# Interface mutations in a minibinder against a rhodanese domain-containing protein

The starting design was an 83-residue minibinder whose second and third helices lay against a rhodanese domain-containing protein from Bacillota.

Target sequence, possibly a single domain: MSNTTNRLNYLQAVIDSQLSPTDIMMAESQHPGKFFHVDVRIAPSKMKGQKVIGALEIPLNELPTRLDELPKDKTIIVSTWGATCSLAKSASIILIQAGFDVLELSGGVALWQEFEFPTEDSTYL

Starting design: MEKKLKKILKKLGQVKPKDSKKLQKFYDMALEMLEILENSDVDEAGRKRSVKLIAKILLKALKKRFPNDKEVRKIMKELEKLQ

Predicted complex (target, then binder):
Amino acid sequence: MSNTTNRLNYLQAVIDSQLSPTDIMMAESQHPGKFFHVDVRIAPSKMKGQKVIGALEIPLNELPTRLDELPKDKTIIVSTWGATCSLAKSASIILIQAGFDVLELSGGVALWQEFEFPTEDSTYL
Amino acid sequence: MEKKLKKILKKLGQVKPKDSKKLQKFYDMALEMLEILENSDVDEAGRKRSVKLIAKILLKALKKRFPNDKEVRKIMKELEKLQ
Repeated sequence: MSNTTNRLNYLQAVIDSQLSPTDIMMAESQHPGKFFHVDVRIAPSKMKGQKVIGALEIPLNELPTRLDELPKDKTIIVSTWGATCSLAKSASIILIQAGFDVLELSGGVALWQEFEFPTEDSTYL
Repeated sequence: MEKKLKKILKKLGQVKPKDSKKLQKFYDMALEMLEILENSDVDEAGRKRSVKLIAKILLKALKKRFPNDKEVRKIMKELEKLQ
């Protein structure tokens, strides 16, 4: 397989595996209840600060043992710190292998906050 | 309601061009959301909710980051009418 073909496959997979904050907000506005947000950051709540509003906090290291808490009939939106953090990709692999429909929040909580989109305090101890 | 939001965004884009990177980001964000709506096939109720959502988000961001800018406050007053 050529380097060009491999790059095209990678780029298409990125497009298919993520949604931007604006896409999520608009899709949720148009189809309420479509998404279920999971925050997979590994840190105390004080360090996480804010999370996407309504997100269930399941740190990545706990995710394999807490899959029963997740709805199978919604698209799971996985959030992490920001664009350079791979925790959400690791979480997505676990979720895909477990049969969930999953997408990554592009740009993580950082971009969501930069747009002033709805958040709430992290409370996971 | 989409036409009113579009007019408001045109005014926002003209308020102090290059005022700040943050104002440009909010403008681009709101424009992107409006374009998503314009290309969607949602019903009238969904369109109304979406316009109110875009206005609410933009209003919140402008109030937080530009609370004392005279020209932006005029835009904020117009956004409030879409609520």

All structures and outcomes described here were predicted by computation, and none was tested experimentally.

On binder helix 2, Met29, Met33 and Ile36 covered a largely nonpolar target patch comprising Thr22, Met26, Phe115 and Phe117. From helix 3, Leu53, Ile54 and Ile57 met the target's Met25, Met26 and Phe117. Around this core, the binder formed hydrogen bonds with target Ser29 and salt bridges with target Glu114 and Glu116. Each candidate was made from, and compared with, the best design so far, termed the incumbent.

## 1. M33T and I57V

Binder Met33 rested against target Thr22, Met26 and Phe117, and binder Ile57 against target Met25 and Phe117. In a phrase, the predicted result was far worse. The candidate could not be placed reliably on the target. The smaller side chains may have hollowed out the core, although their effects could not be separated.

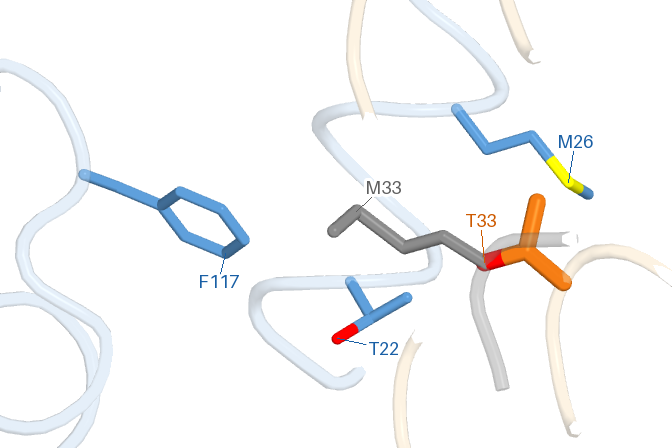
M33T beside target Thr22, Met26 and Phe117, with the old side chain gray, the new one orange and target residues blue. Here and below, any dashes link polar atoms that lie close in one sampled model; the text goes by what most predictions agree on, which may be fewer bonds.

## 2. I54L

Ile54, on binder helix 3, packed against target Met26. Of note, leucine weakened predicted affinity. It kept no steady target contact, although binder Leu53 gained one with target Ser29. Since leucine and isoleucine are isomers, shape probably mattered more than hydrophobicity.

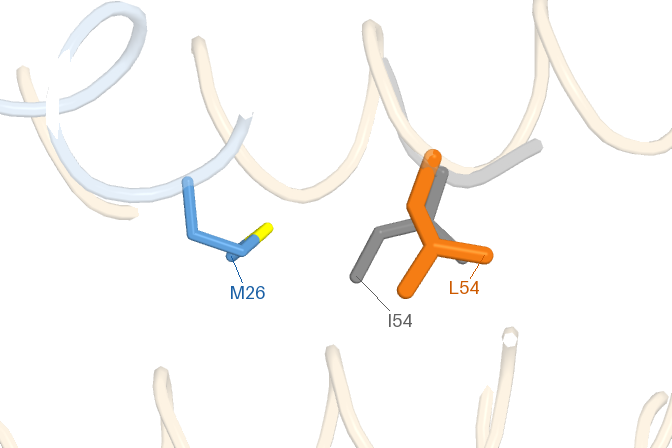
I54L beside target Met26.

## 3. E32A and R65V

Binder Glu32 hydrogen-bonded to target Thr22 near the like-charged Asp23, while binder Arg65 paired with target Glu116. For predicted binding, these mutations were about neutral and were not retained. Ala32 only grazed Thr22, and Val65 made no lasting contact. Relief of charge repulsion may have offset the lost bonds.

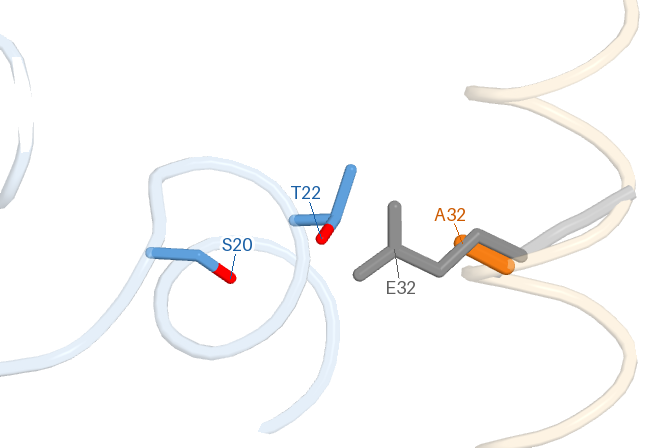
E32A beside target Ser20 and Thr22.

## 4. I36Q

Ile36, on binder helix 2, lay against target Thr22, Asp23 and Met26. In a word, modelled binding was worse. Glutamine hydrogen-bonded to Asp23 and still touched Met26 but left Thr22, suggesting that a polar bond did not repay the lost nonpolar packing.

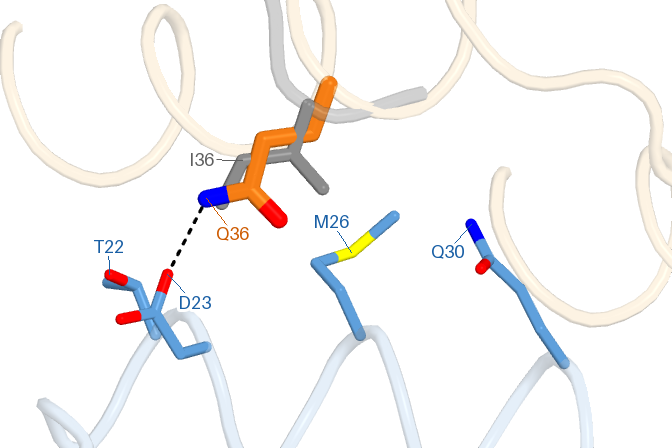
I36Q among target Thr22, Asp23, Met26 and Gln30.

## 5. M33W

Tryptophan replaced binder Met33, which contacted target Thr22, Met26 and Phe117. The effect to note was a large fall in predicted affinity. No dependable binding arrangement emerged, perhaps because the rigid indole could not fit a space suited to flexible methionine.

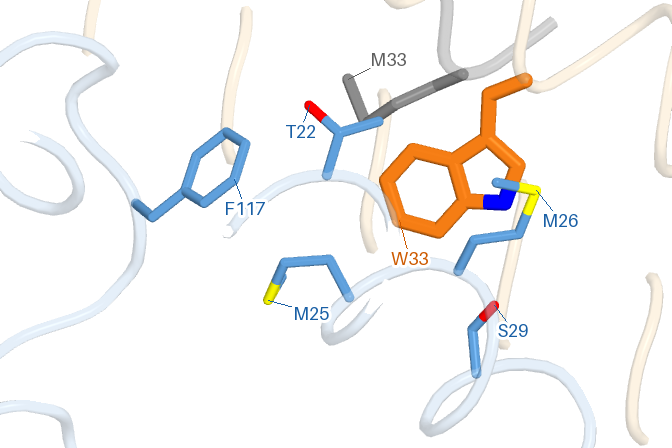
M33W among target Thr22, Met25, Met26, Ser29 and Phe117.

## 6. I57L and A61E

On binder helix 3, Ile57 touched target Met25 and Phe117, and Ala61 touched target Glu116. For computed binding, the pair was essentially inconsequential, and the incumbent stood. Leu57 kept only Phe117, while Glu61 packed against Glu116 despite their like charges. Binder Ile36 and Lys64 lost some packing, possibly balanced by a new hydrogen bond from binder Arg49 to the backbone of target Gln30.

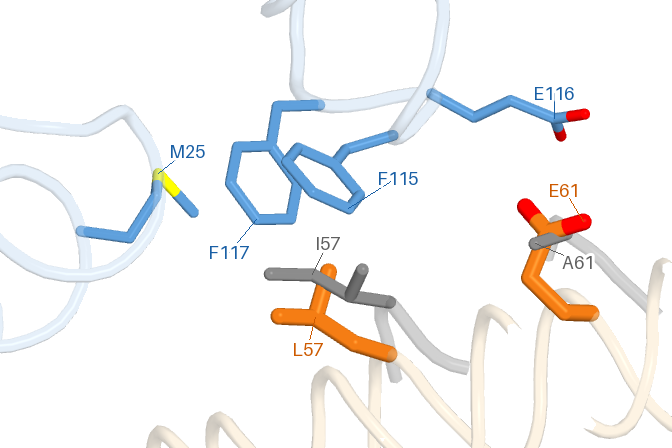
I57L and A61E beside target Met25, Phe115, Glu116 and Phe117.

## 7. K25N and S50Y

Binder Lys25 formed a salt bridge with target Glu114, and binder Ser50 hydrogen-bonded to target Ser29. Summed up briefly, the prediction was much worse. The binder's placement became uncertain. Crowding by tyrosine was a plausible cause, but a contribution from asparagine could not be excluded.

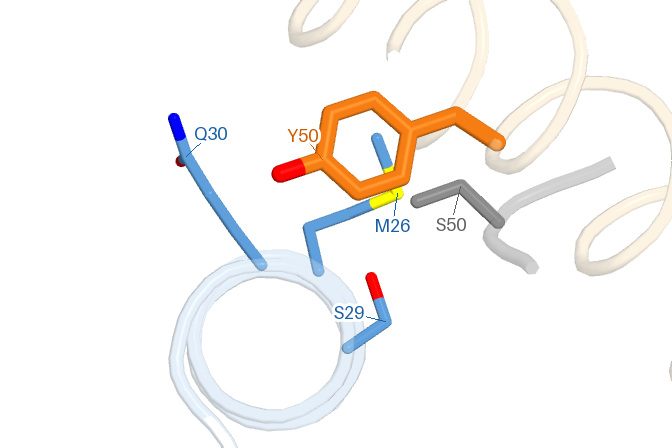
S50Y beside target Met26, Ser29 and Gln30.

## 8. E32N and M33N

Binder Glu32 and Met33 both touched target Thr22, with methionine also reaching target Met26 and Phe117. Notably, the two asparagines sharply weakened predicted affinity. No reliable complex was obtained. A short polar amide probably suited the nonpolar patch at position 33 poorly, though neither mutation was tried alone.

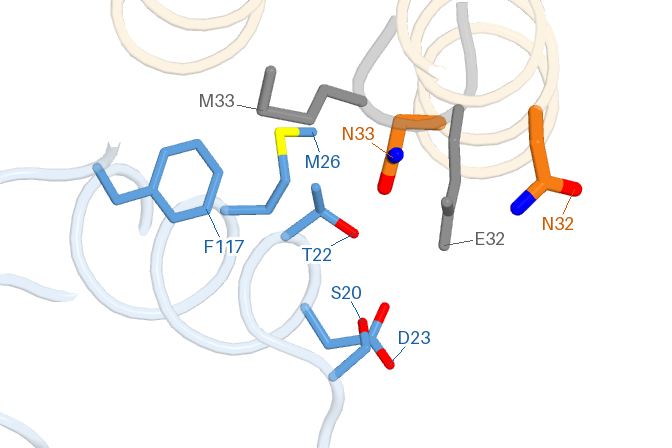
E32N and M33N among target Ser20, Thr22, Asp23, Met26 and Phe117.

## 9. I36E

Glutamate replaced binder Ile36, which covered target Thr22, Asp23 and Met26. For predicted binding, this mutation was harmful. Glu36 lost that packing and brought negative charge near Asp23, while binder Leu37 settled against Met26. As with glutamine, the loss of nonpolar contact was the likely cost.

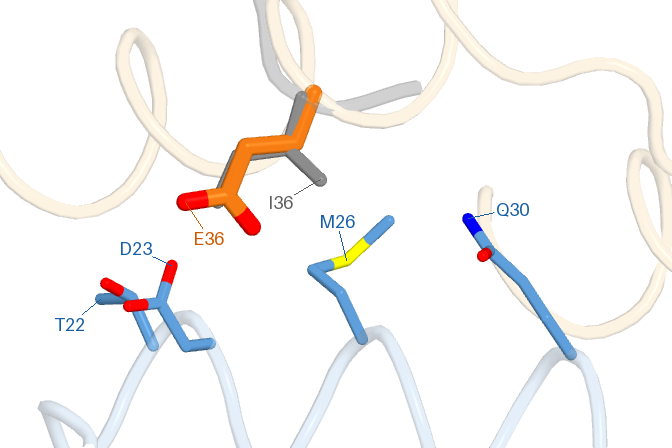
I36E among target Thr22, Asp23, Met26 and Gln30.

## 10. K25L

Lys25, on binder helix 2, both packed against target Glu114 and paired with its charge. In a word, predicted binding was better, and this candidate became the incumbent. Leucine gave up the salt bridge but kept the packing and added target Phe115. Covering that aromatic ring was apparently worth more than the ion pair.

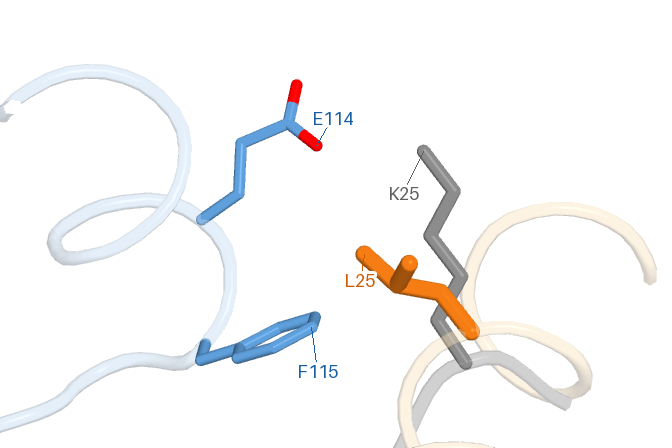
K25L beside target Glu114 and Phe115.

## 11. L37F and R49N

In the new incumbent, Leu37 brushed target Met26 and Gln30, and Arg49 lightly touched target Ser29. The result to note was weaker predicted affinity. Phe37 only skimmed Met26, Asn49 held no steady contact, and binder Met33 lost target Phe117. That loss may have outweighed new hydrogen bonds from binder Glu32 and Ser40 to target Ser20 and Gln30, respectively.

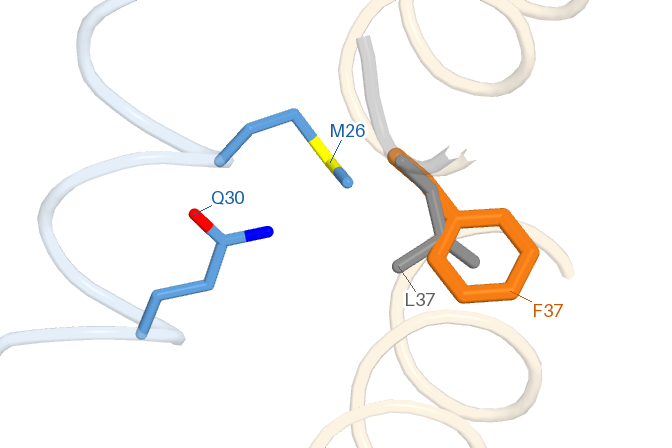
L37F beside target Met26 and Gln30.

## 12. M33E and L37I

Binder Met33 sat against target Thr22, Met26 and Phe117, while binder Leu37 just reached target Met26 and Gln30. For modelled binding, the pair was very harmful. The candidate had no well-defined position on the target. Burying a charge at position 33 seemed a likelier cause than the conservative L37I, although neither was isolated.

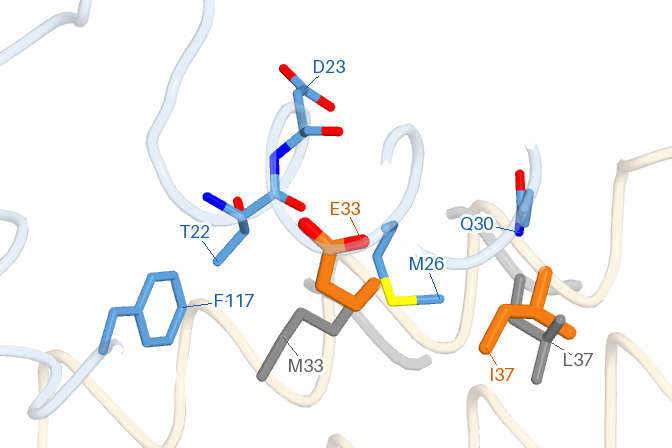
M33E and L37I, laid onto the incumbent's pose, among target Thr22, Asp23, Met26, Gln30 and Phe117.

## 13. M29E and K64R

Binder Met29 contacted target Phe115 and Phe117, and binder Lys64 packed and formed a salt bridge with target Glu116. In short, the computed outcome was far worse. Glu29 retained only Phe115. Arg64 preserved the bridge, but neither it nor binder Ala61 packed against Glu116. A carboxylate beside the aromatic rings probably contributed to the decline.

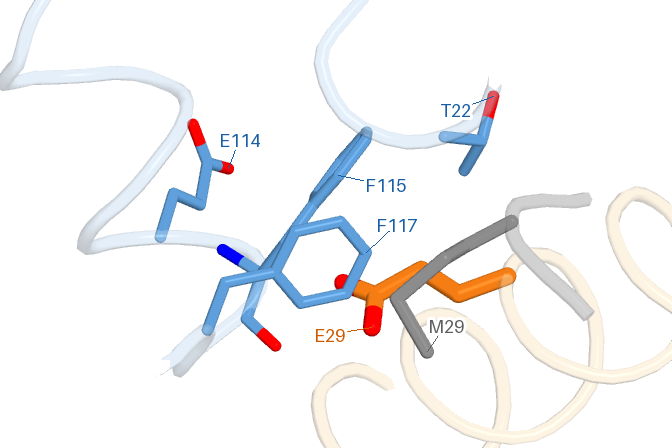
M29E among target Thr22, Glu114, Phe115 and Phe117.

## 14. I57S and K60R

The incumbent's Ile57 packed against target Phe117, and its Lys60 grazed target Glu116. Of note, the pair improved predicted affinity and was carried forward with K25L. Ser57 lightly touched target Met25 and Phe117, and Arg60 brushed target Glu116, Phe117 and Pro118. Binder Leu53 gained packing against target Met26 and Ser29, while binder Lys64 lost its salt bridge. Helix 3 may have settled differently, but these contacts did not clearly explain the gain.

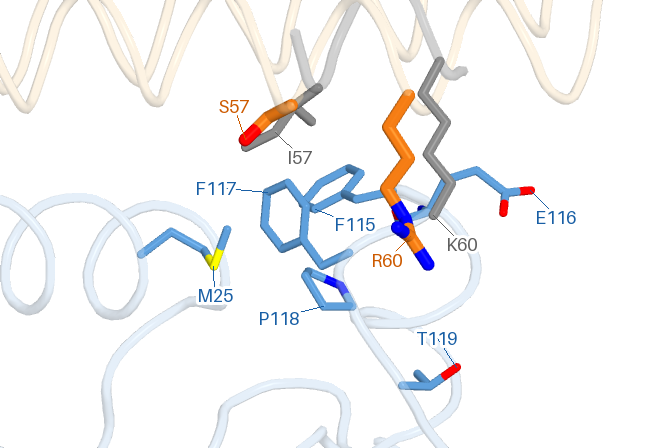
I57S and K60R near target Met25, Glu116, Phe117 and Pro118.

## 15. M33H and I54F

Binder Met33 and Ile54 both met target Met26, with the former also touching target Thr22 and Phe117. Put briefly, expected binding was far worse. No trustworthy placement was found, possibly because two rigid rings overcrowded the core.

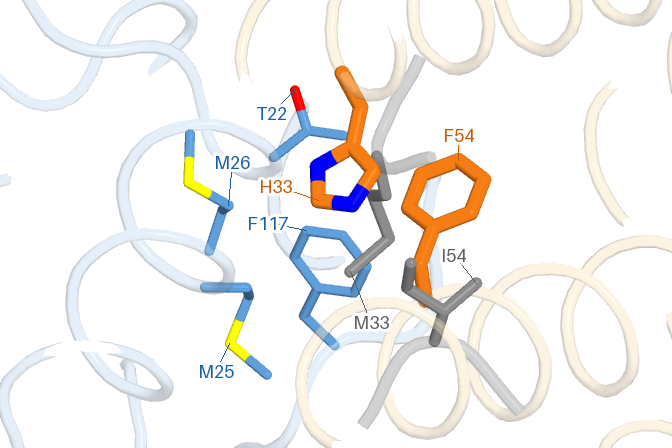
M33H and I54F among target Thr22, Met25, Met26 and Phe117.

## 16. G46A and R65H

On binder helix 3, Gly46 had no steady target contact, and Arg65 formed a salt bridge with target Glu116. For predicted binding, the pair was beneficial and was retained. Ala46 grazed target Gln30, and His65 packed against Glu116 and hydrogen-bonded to it. Binder Phe26 reached target Phe115, binder Ser40 hydrogen-bonded to Gln30, and binder Lys64 regained its bridge. Alanine may have steadied the helix while histidine fitted more closely, but their contributions were not separated.

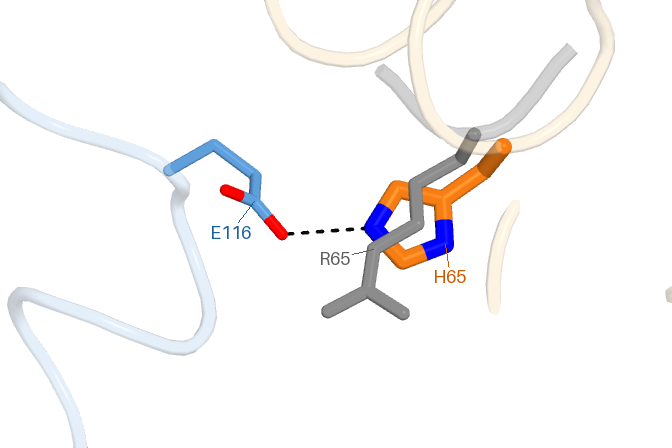
R65H beside target Glu116.

## The resulting design and the target's preferences

The best design carried K25L, G46A, I57S, K60R and R65H. It was predicted to bind far better than the starting design, through a confidently modelled interface.

Final design: MEKKLKKILKKLGQVKPKDSKKLQLFYDMALEMLEILENSDVDEAARKRSVKLIAKSLLRALKKHFPNDKEVRKIMKELEKLQ

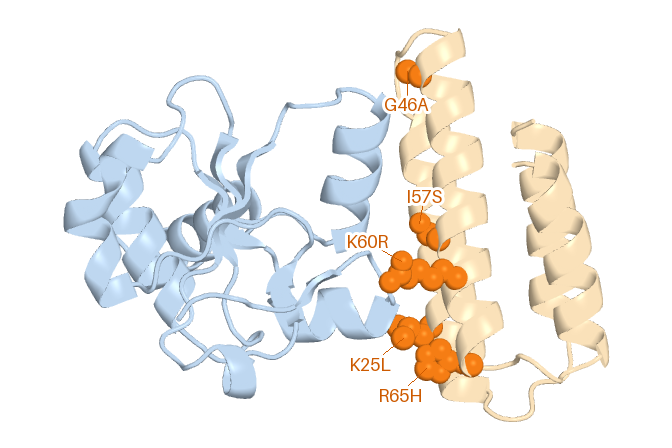
The final complex, with the target pale blue, the binder pale orange and side chains that differ from the start as orange spheres.

The predictions favored a nonpolar binder core of Met29, Met33, Ile36, Leu53 and Ile54 over target Thr22, Met25, Met26, Phe115 and Phe117, extended by binder Leu25. Flexible methionine appeared especially important at position 33, since every candidate that replaced it fared far worse, although only tryptophan was tried alone. Position 57 did not require a large hydrophobic residue, at least alongside Arg60.

At the rim, the predictions favored polar partners: binder Ser40, Arg49 and Ser50 for target Ser29 and Gln30, and binder Arg60, Lys64 and His65 for the backbone and side chain of target Glu116. They disfavored polar or acidic residues at binder position 36 and leucine at 54. On the weaker evidence of paired mutations, they also disfavored acids at 29 or 33 and bulky aromatic rings at 37, 50 or 54.